Engineer: A tyrosine on a helix of our target, a Bro-N domain-containing protein, lies against the first helix of a 64-residue minibinder.

The target sequence is: MDKELILNLQNRFNDISNVLEDSDVEFWYGRDLQKILGYDRWENFSNVIEKAKKACQNSKIELSDHFRDVTKMVKLGSGAVREIVDIILTRYACYLITRSHRPPMGMHTRTTTAI

The starting binder is: MSGEEEYLLVELGILVSYHISEIKKMKERGVSPEAIQDFIEIAIEEAKRSGYYDEFMEILKEVL

Modelled complex:
Amino acid sequence: MDKELILNLQNRFNDISNVLEDSDVEFWYGRDLQKILGYDRWENFSNVIEKAKKACQNSKIELSDHFRDVTKMVKLGSGAVREIVDIILTRYACYLITRSHRPPMGMHTRTTTAI
Amino acid sequence: MSGEEEYLLVELGILVSYHISEIKKMKERGVSPEAIQDFIEIAIEEAKRSGYYDEFMEILKEVL
């Protein structure tokens, strides 16, 4: 395993990053992070986000610096427009979310021969 | 590579990138060597659990 593999691991995450117009401040949309972490349902992913918010609070770090709720408009098949929720995340928030989602590697669920 | 293994690798990328980014910031800000070392030890334990310890250590050496 070499540095090119590690860079490939980061590329999918970096590909969905955004930068604020006049700064070097990176951010991510929760809906995009949901997809790359493999969550089909926003509700399930939102539970992980809530765990990350609690970890942030327990560290006495200001939530609004790392998590910002937003809405966006989507058009339904009926033609109706509906607001859906999203969230803007810093790299720290993404780390907390991933840590809150990720089981320890020692579980090795992929190498277990369960038929 | 299965879809579950791919998601695991993406998760590792997120975890690695966070720790490397923070170590770089700590060094730029002049944070004490003890605090940086404590953070590095936590990051190493995460890399061991993730199974990419050797790769993480190679990148970490470039930051140190």
């Amino acid at each position: 395993m070499d540095k090119e593999l590690i860079l490939n691991l980061q590329n999918r995450f970096n590909d969905i990053s955004n930068v604020l117009e006049d700064s070097d401040v990176e951010f991510w949309y929760g809906r995009d992070l949901q997809k790359i972490l493999g969550y089909d349902r926003w509700e399930n992913f939102s539970n992980v986000i809530e765990k990350a918010k609690k970890a942030c609070q327990n560290s006495k770090i200001e939530l609004s610096d790392h998590f910002r709720d937003v809405t966006k408009m989507v058009k339904l098949g009926s033609g109706a427009v509906r607001e859906i929720v999203d969230i803007i995340l810093t790299r720290y928030a993404c780390y907390l979310i991933t840590r809150s989602h990720r089981p320890p590697m020692g579980m090795h669920t992929r190498t277990t021969t369960a038929i | 590579m299965s879809g579950e293994e791919e998601y695991l690798l993406v998760e590792l990328g997120i975890l690695v990138s966070y720790h490397i980014s923070e170590i770089k910031k700590m060094k730029e800000r002049g944070v004490s060597p003890e605090a940086i070392q404590d953070f590095i030890e936590i990051a190493i334990e995460e890399a061991k659990r993730s199974g990419y310890y050797d790769e993480f250590m190679e990148i970490l050496k470039e930051v140190l």

Analyst: That is target Y95. Every structure and binding outcome here is predicted, and none is measured. Each mutant is compared with the template, the best design so far.

Engineer: What does E11A/L15A do?

Analyst: Predicted binding is improved, and this becomes the template. In helix 1, binder E11 gives up a salt bridge to target R102 and a hydrogen bond to H101. The new A11 and A15 still touch target T98 and Y95, respectively. Smaller side chains may let the helix settle closer, though neither replacement is tested alone.

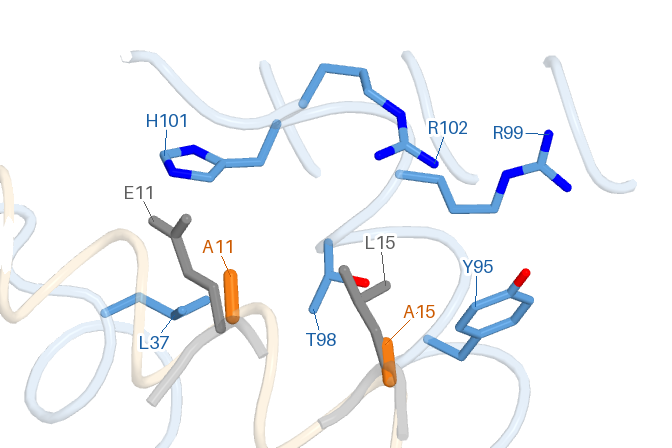
E11A/L15A near target Y95, T98, H101 and R102, with old side chains gray, new ones orange and target residues blue. Only one of the repeated predictions is pictured each time, with dashes for its possible hydrogen bonds; a bond that most other predictions lack is treated as absent in the text.

Engineer: And S17D?

Analyst: Predicted binding is essentially unchanged, so serine stays. Its hydrogen bond to target R91 becomes a salt bridge, and the aspartate also hydrogen-bonds to target Q10 and N14. The cost of partly burying a charge may cancel those gains.

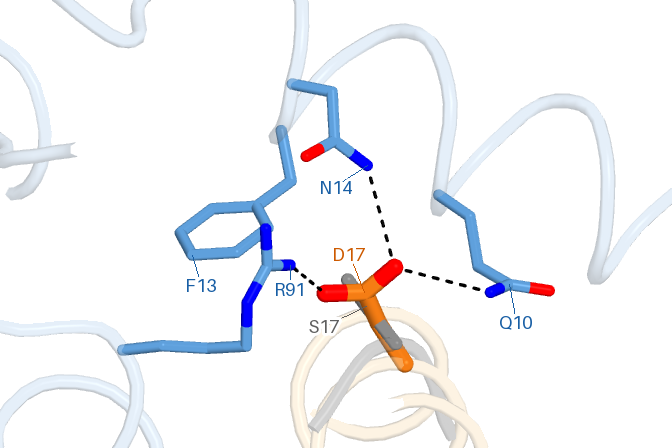
S17D beside target Q10, F13, N14 and R91.

Engineer: How does I14A/Y18E/E46D fare?

Analyst: It is predicted to diminish binding greatly and is set aside. In the template, binder I14 sits against target F13, C94 and T98, binder Y18 against target R91, Y92 and Y95, and E46 of helix 2 bonds to target Y95 and R102. The mutant cannot be placed reliably, so lost hydrophobic packing is only a likely cause.

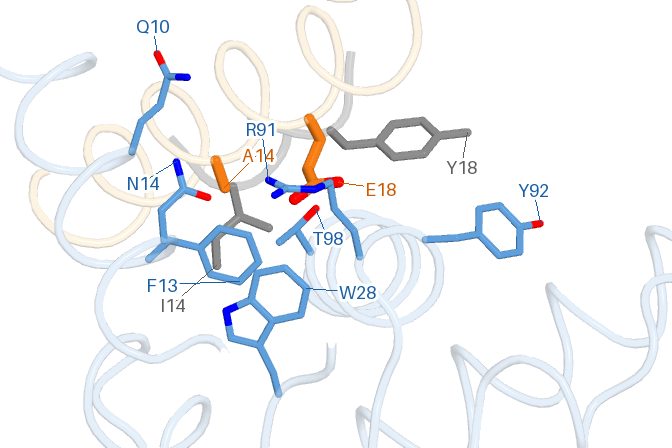
I14A/Y18E overlaid on the template's pose, near target F13, R91, Y92 and T98.

Engineer: What about E4W/I14K/Y18D?

Analyst: Predicted binding is sharply reduced, with no dependable bound arrangement, and the template stands. Binder E4 has no consistent contact to lose. The other replacements put charges where large side chains cover the target, which is plausibly costly.

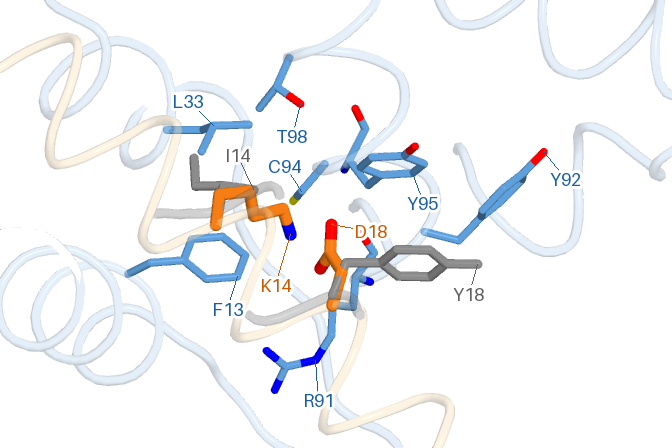
I14K/Y18D superimposed on the template's pose, near target F13, R91, C94 and Y95.

Engineer: And Y18L alone?

Analyst: This greatly reduces predicted binding, so tyrosine stays. One replacement is enough to leave the binder without a credible placement. Leucine is hydrophobic too, which suggests that target R91, Y92 and Y95 call for something more, perhaps tyrosine's flat ring, reach or hydroxyl.

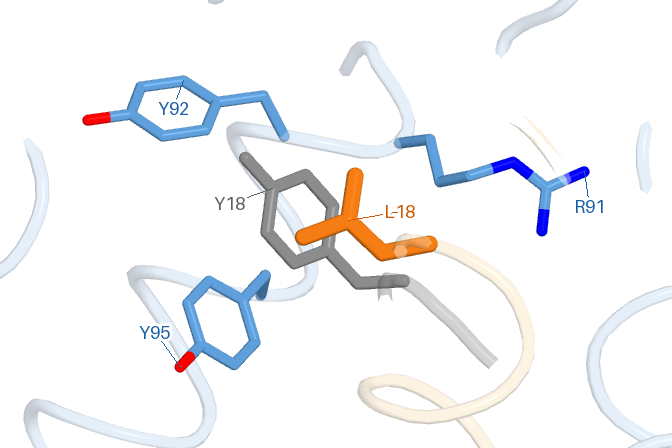
Y18L beside target R91, Y92 and Y95.

Engineer: What comes of Y7T/E62D?

Analyst: Predicted binding holds about level, and neither is kept. Threonine touches target L37 and G38 as the tyrosine does, while the shorter acid in helix 3 preserves the salt bridge to target K3. Both jobs seem to survive.

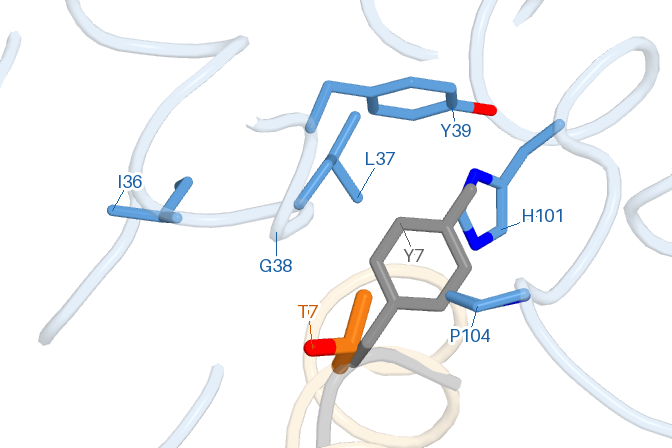
Y7T near target L37, G38 and Y39.

Engineer: How about L8E/Y18D/I59K?

Analyst: Predicted binding is heavily reduced, and the mutant, whose position is unresolved, is dropped. Binder L8 only grazes target P104, whereas I59 in helix 3 rests on target K3, I6 and L7. Given Y18L, losing the tyrosine could suffice, so this says little about the other two.

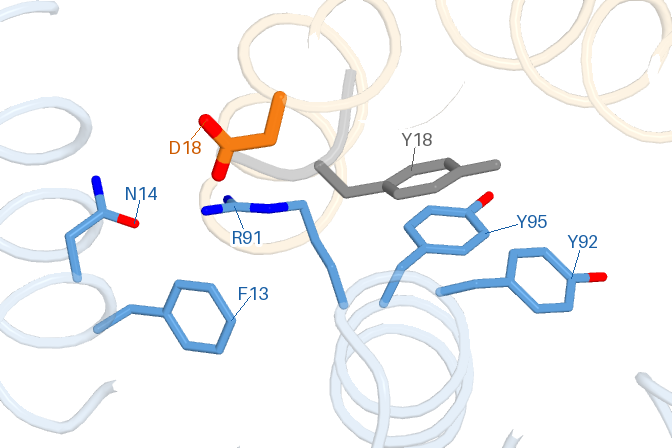
Y18D near target R91, Y92 and Y95.

Engineer: What does E58D do?

Analyst: It leaves predicted binding much the same and is not adopted. Either acid at this helix 3 position just brushes target K3, so shortening it probably changes little.

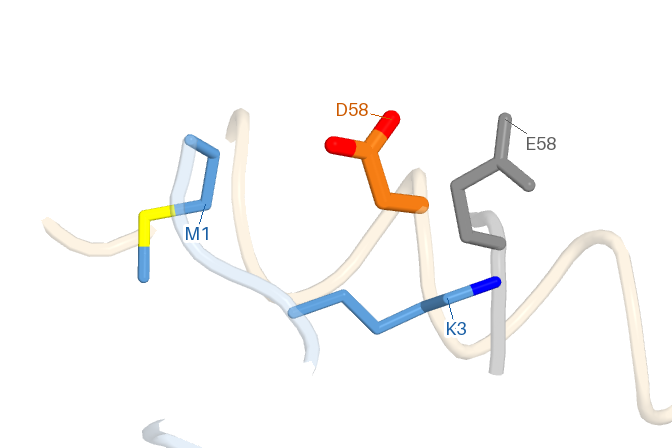
E58D near target M1 and K3.

Engineer: And S17F?

Analyst: It is predicted to boost binding and enters the template. Phenylalanine trades serine's contacts with target F13 and R91 for packing against target L7, while still touching Q10. The binder shifts, and its I14 gains a backbone hydrogen bond with target Q10. The benefit may come from the ring or the new seating.

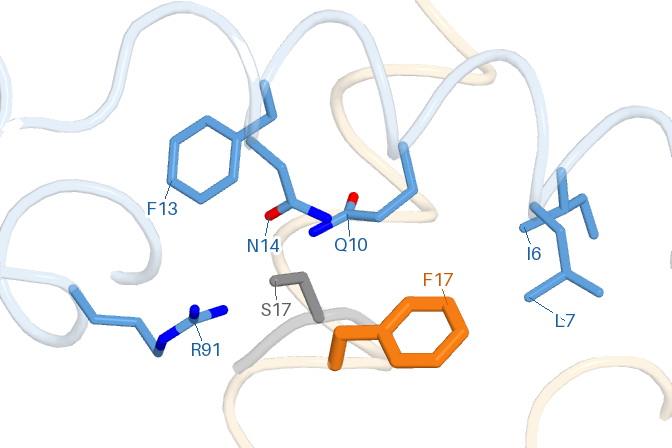
S17F among target L7, Q10, F13 and R91.

Engineer: What happens with V10F/L12H/I14V?

Analyst: Predicted binding is reduced, so none carries forward. Binder F10 reaches target L9, F13, L33 and L37 as well as I36, and binder V14 keeps the isoleucine's hydrophobic neighbors. However, position 12 loses target I115, the binder moves, and its L9 parts from target L9. The bulky ring may displace the helix, though the effects cannot be separated.

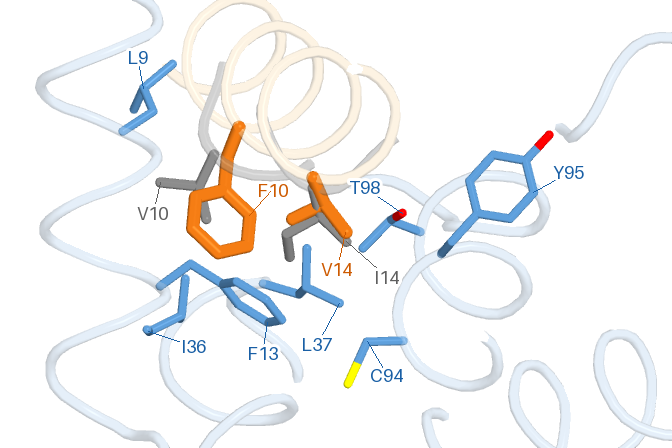
V10F/I14V among target L9, F13, I36, L37, C94 and T98.

Engineer: And E6F?

Analyst: This is predicted to diminish binding, and the template stays. Near the start of helix 1, a salt bridge to target R12 gives way to packing against target L9 and R12. The binder shifts and loses the backbone hydrogen bond between its I14 and target Q10. In this setting, the packing apparently fails to repay those losses.

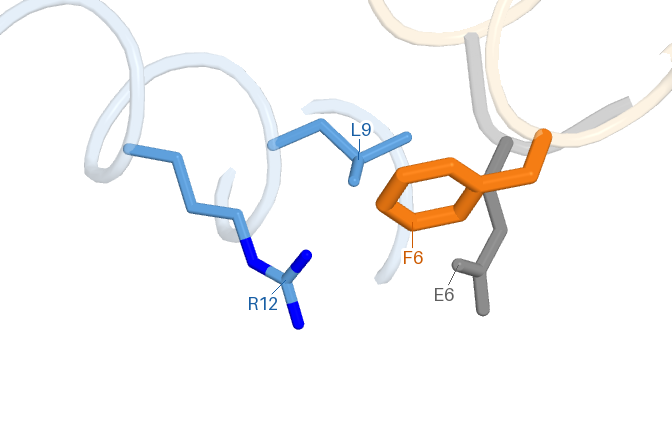
E6F beside target L9 and R12.

Engineer: Where does L12M/F17S/A55 with alanine in place of glutamate, that is L12M/F17S/E55A, come out?

Analyst: Predicted binding is improved, and all three join the template. As the binder repositions, its M12 meets target M1 and I6, and the restored S17 regains target F13 and the hydrogen bond to R91. In helix 3, A55 lies against target K3 and I6. Better nonpolar cover around target I6 may help, but the gain belongs to the group.

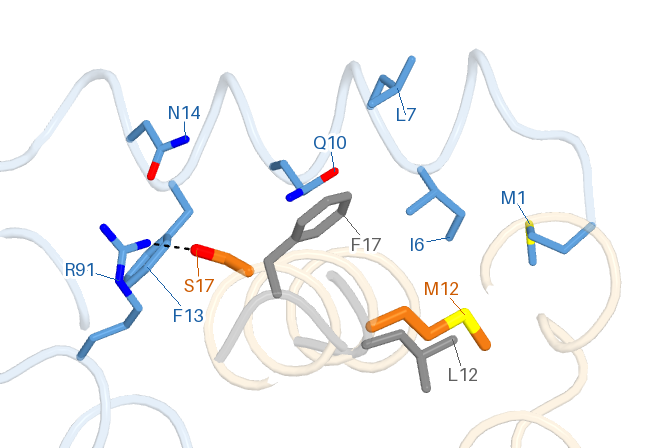
L12M/F17S near target M1, I6, F13 and R91.

Engineer: What about S17L/E46Y/A55Q?

Analyst: There is no clear change in predicted binding, and the template remains. Binder Y46 spreads over target Y95, R99, P104 and M107, binder L17 touches target Q10, and binder Q55 meets target M1 and I6. The old side chains' hydrogen bonds to target Y95 and R91 disappear, perhaps offsetting the added packing.

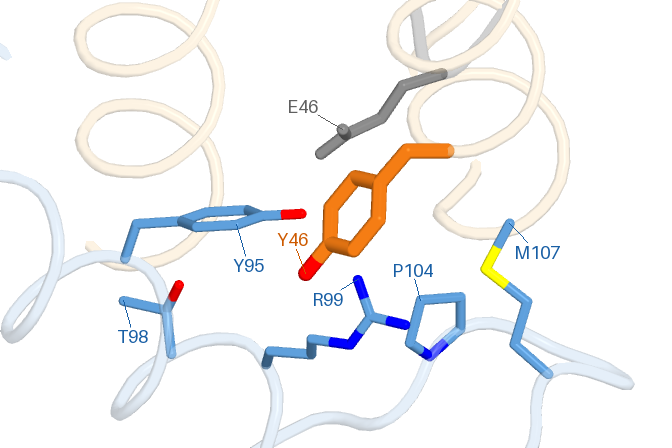
E46Y near target Y95, R99, P104 and M107.

Engineer: And K25M?

Analyst: Predicted binding improves, so methionine is kept. Late in helix 1, the lysine has no stable partner, and methionine only skims target T112 and T113. Such faint contact does not really explain the gain.

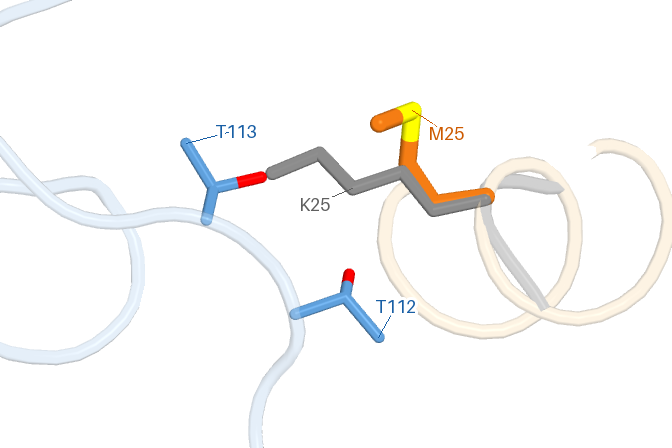
K25M near target T112 and T113, with the old binder overlaid on the new pose.

Engineer: How does S17A/I42E compare?

Analyst: It reduces predicted binding and is left behind. Alanine still touches target F13 but cannot hydrogen-bond to R91. In helix 2, glutamate loses the isoleucine's contact with target H108. Either loss could be responsible.

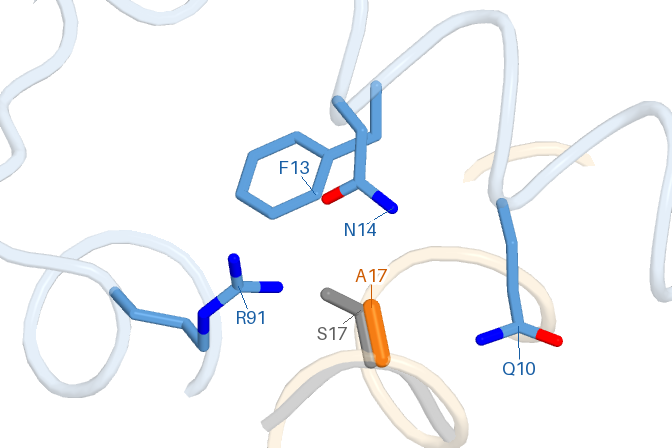
S17A beside target F13, N14 and R91.

Engineer: And Y7K/S17H/A55R?

Analyst: Predicted binding is greatly reduced, so the template holds. Binder K7 stays near target L37 and Y39 but lacks the tyrosine's hydrogen bonds to the backbone of target I97 and T98. Binder H17 bonds to target N14 and R91, while binder R55 loses target K3 and hardly reaches I6. Adding positive charge against a target rich in basic residues may hurt, though no replacement is isolated.

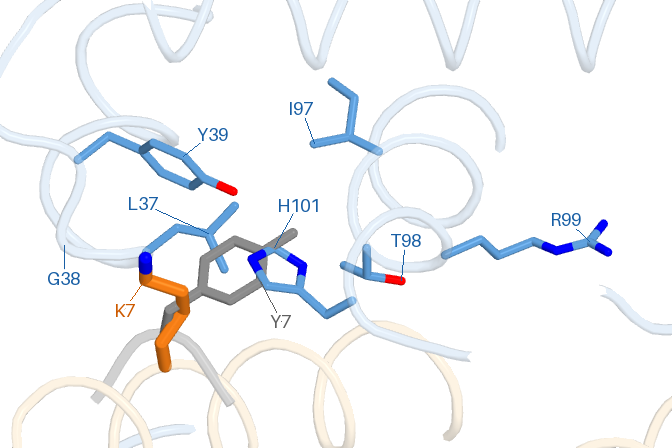
Y7K near target L37, Y39, I97, T98 and H101.

Engineer: What does E6F/S50D/I59K give?

Analyst: The combination is predicted to boost binding and becomes the template. In helix 2, where serine has no regular partner, D50 forms salt bridges with target R99 and R102. Binder F6 swaps target R12 for L9, and binder K59 retains only target L7. Since E6F alone is unfavorable on an earlier template, the new bridges are a plausible but unproven source of the gain.

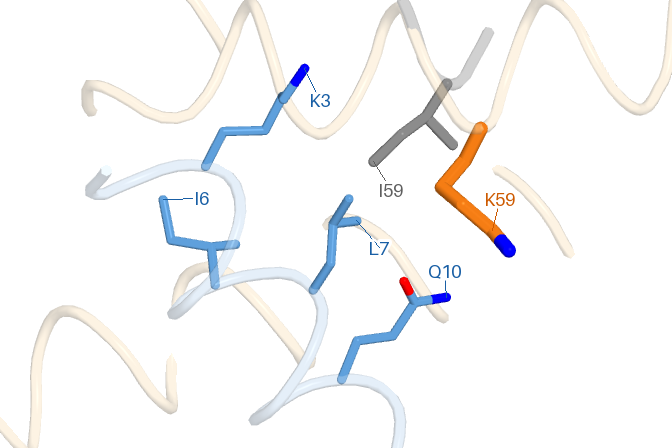
I59K near target K3, I6 and L7.

Engineer: And G13A/I14V/E46D?

Analyst: Predicted binding is about unchanged, and none is retained. Binder A13 fills space beside target I6, L9 and Q10, and V14 keeps the isoleucine's partners. Binder D46 holds the hydrogen bonds to target Y95 and M105 but loses the salt bridge to R99. Gains and losses may balance.

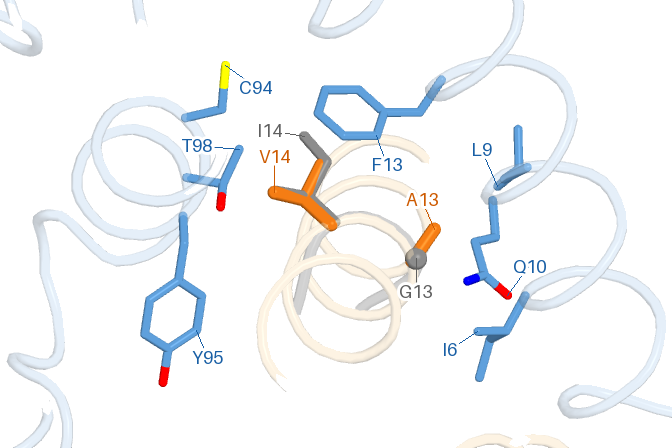
G13A/I14V among target I6, L9, Q10, F13, C94 and Y95.

Engineer: Which design is best overall?

Analyst: The one carrying E6F/E11A/L12M/L15A/K25M/S50D/E55A/I59K. Its predicted binding is greatly improved over the start, and its interface is modelled with confidence.

Its sequence is: MSGEEFYLLVAMGIAVSYHISEIKMMKERGVSPEAIQDFIEIAIEEAKRDGYYDAFMEKLKEVL

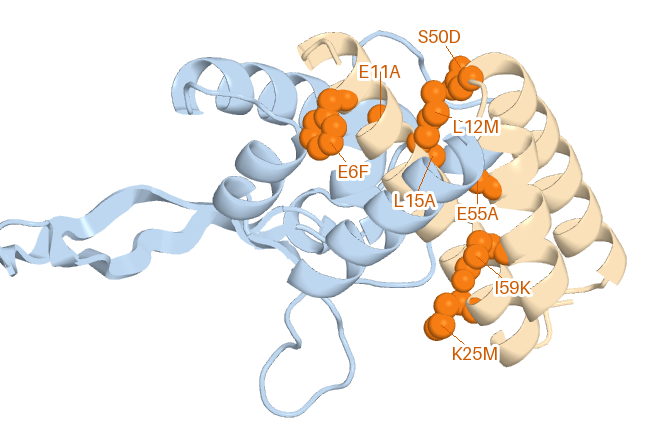
The whole final complex, with the target pale blue, the binder pale orange and side chains that differ from the start as orange spheres.

Engineer: So what does this target want from a binder?

Analyst: The predictions favor a helix with tyrosine at 18 against target R91, Y92 and Y95, and a branched hydrophobic residue at 14 against target F13, C94 and T98. They favor alanines together at 11 and 15, methionine at 25 and, on grouped evidence, nonpolar residues at 12 and 55 near target I6. Position 17 accepts varied chemistry, from serine bonding to target R91 to phenylalanine reaching target L7.

From helix 2, the favored design offers acids at 46 and 50 to the patch around target Y95, R99 and R102, and isoleucine at 42 to target H108. The predictions argue most clearly against replacing binder Y18, even with leucine. More tentatively, since these come in groups, they disfavor alanine or lysine at 14, a bulky ring at 10, an acid at 42, and positive charges at 7 and 55.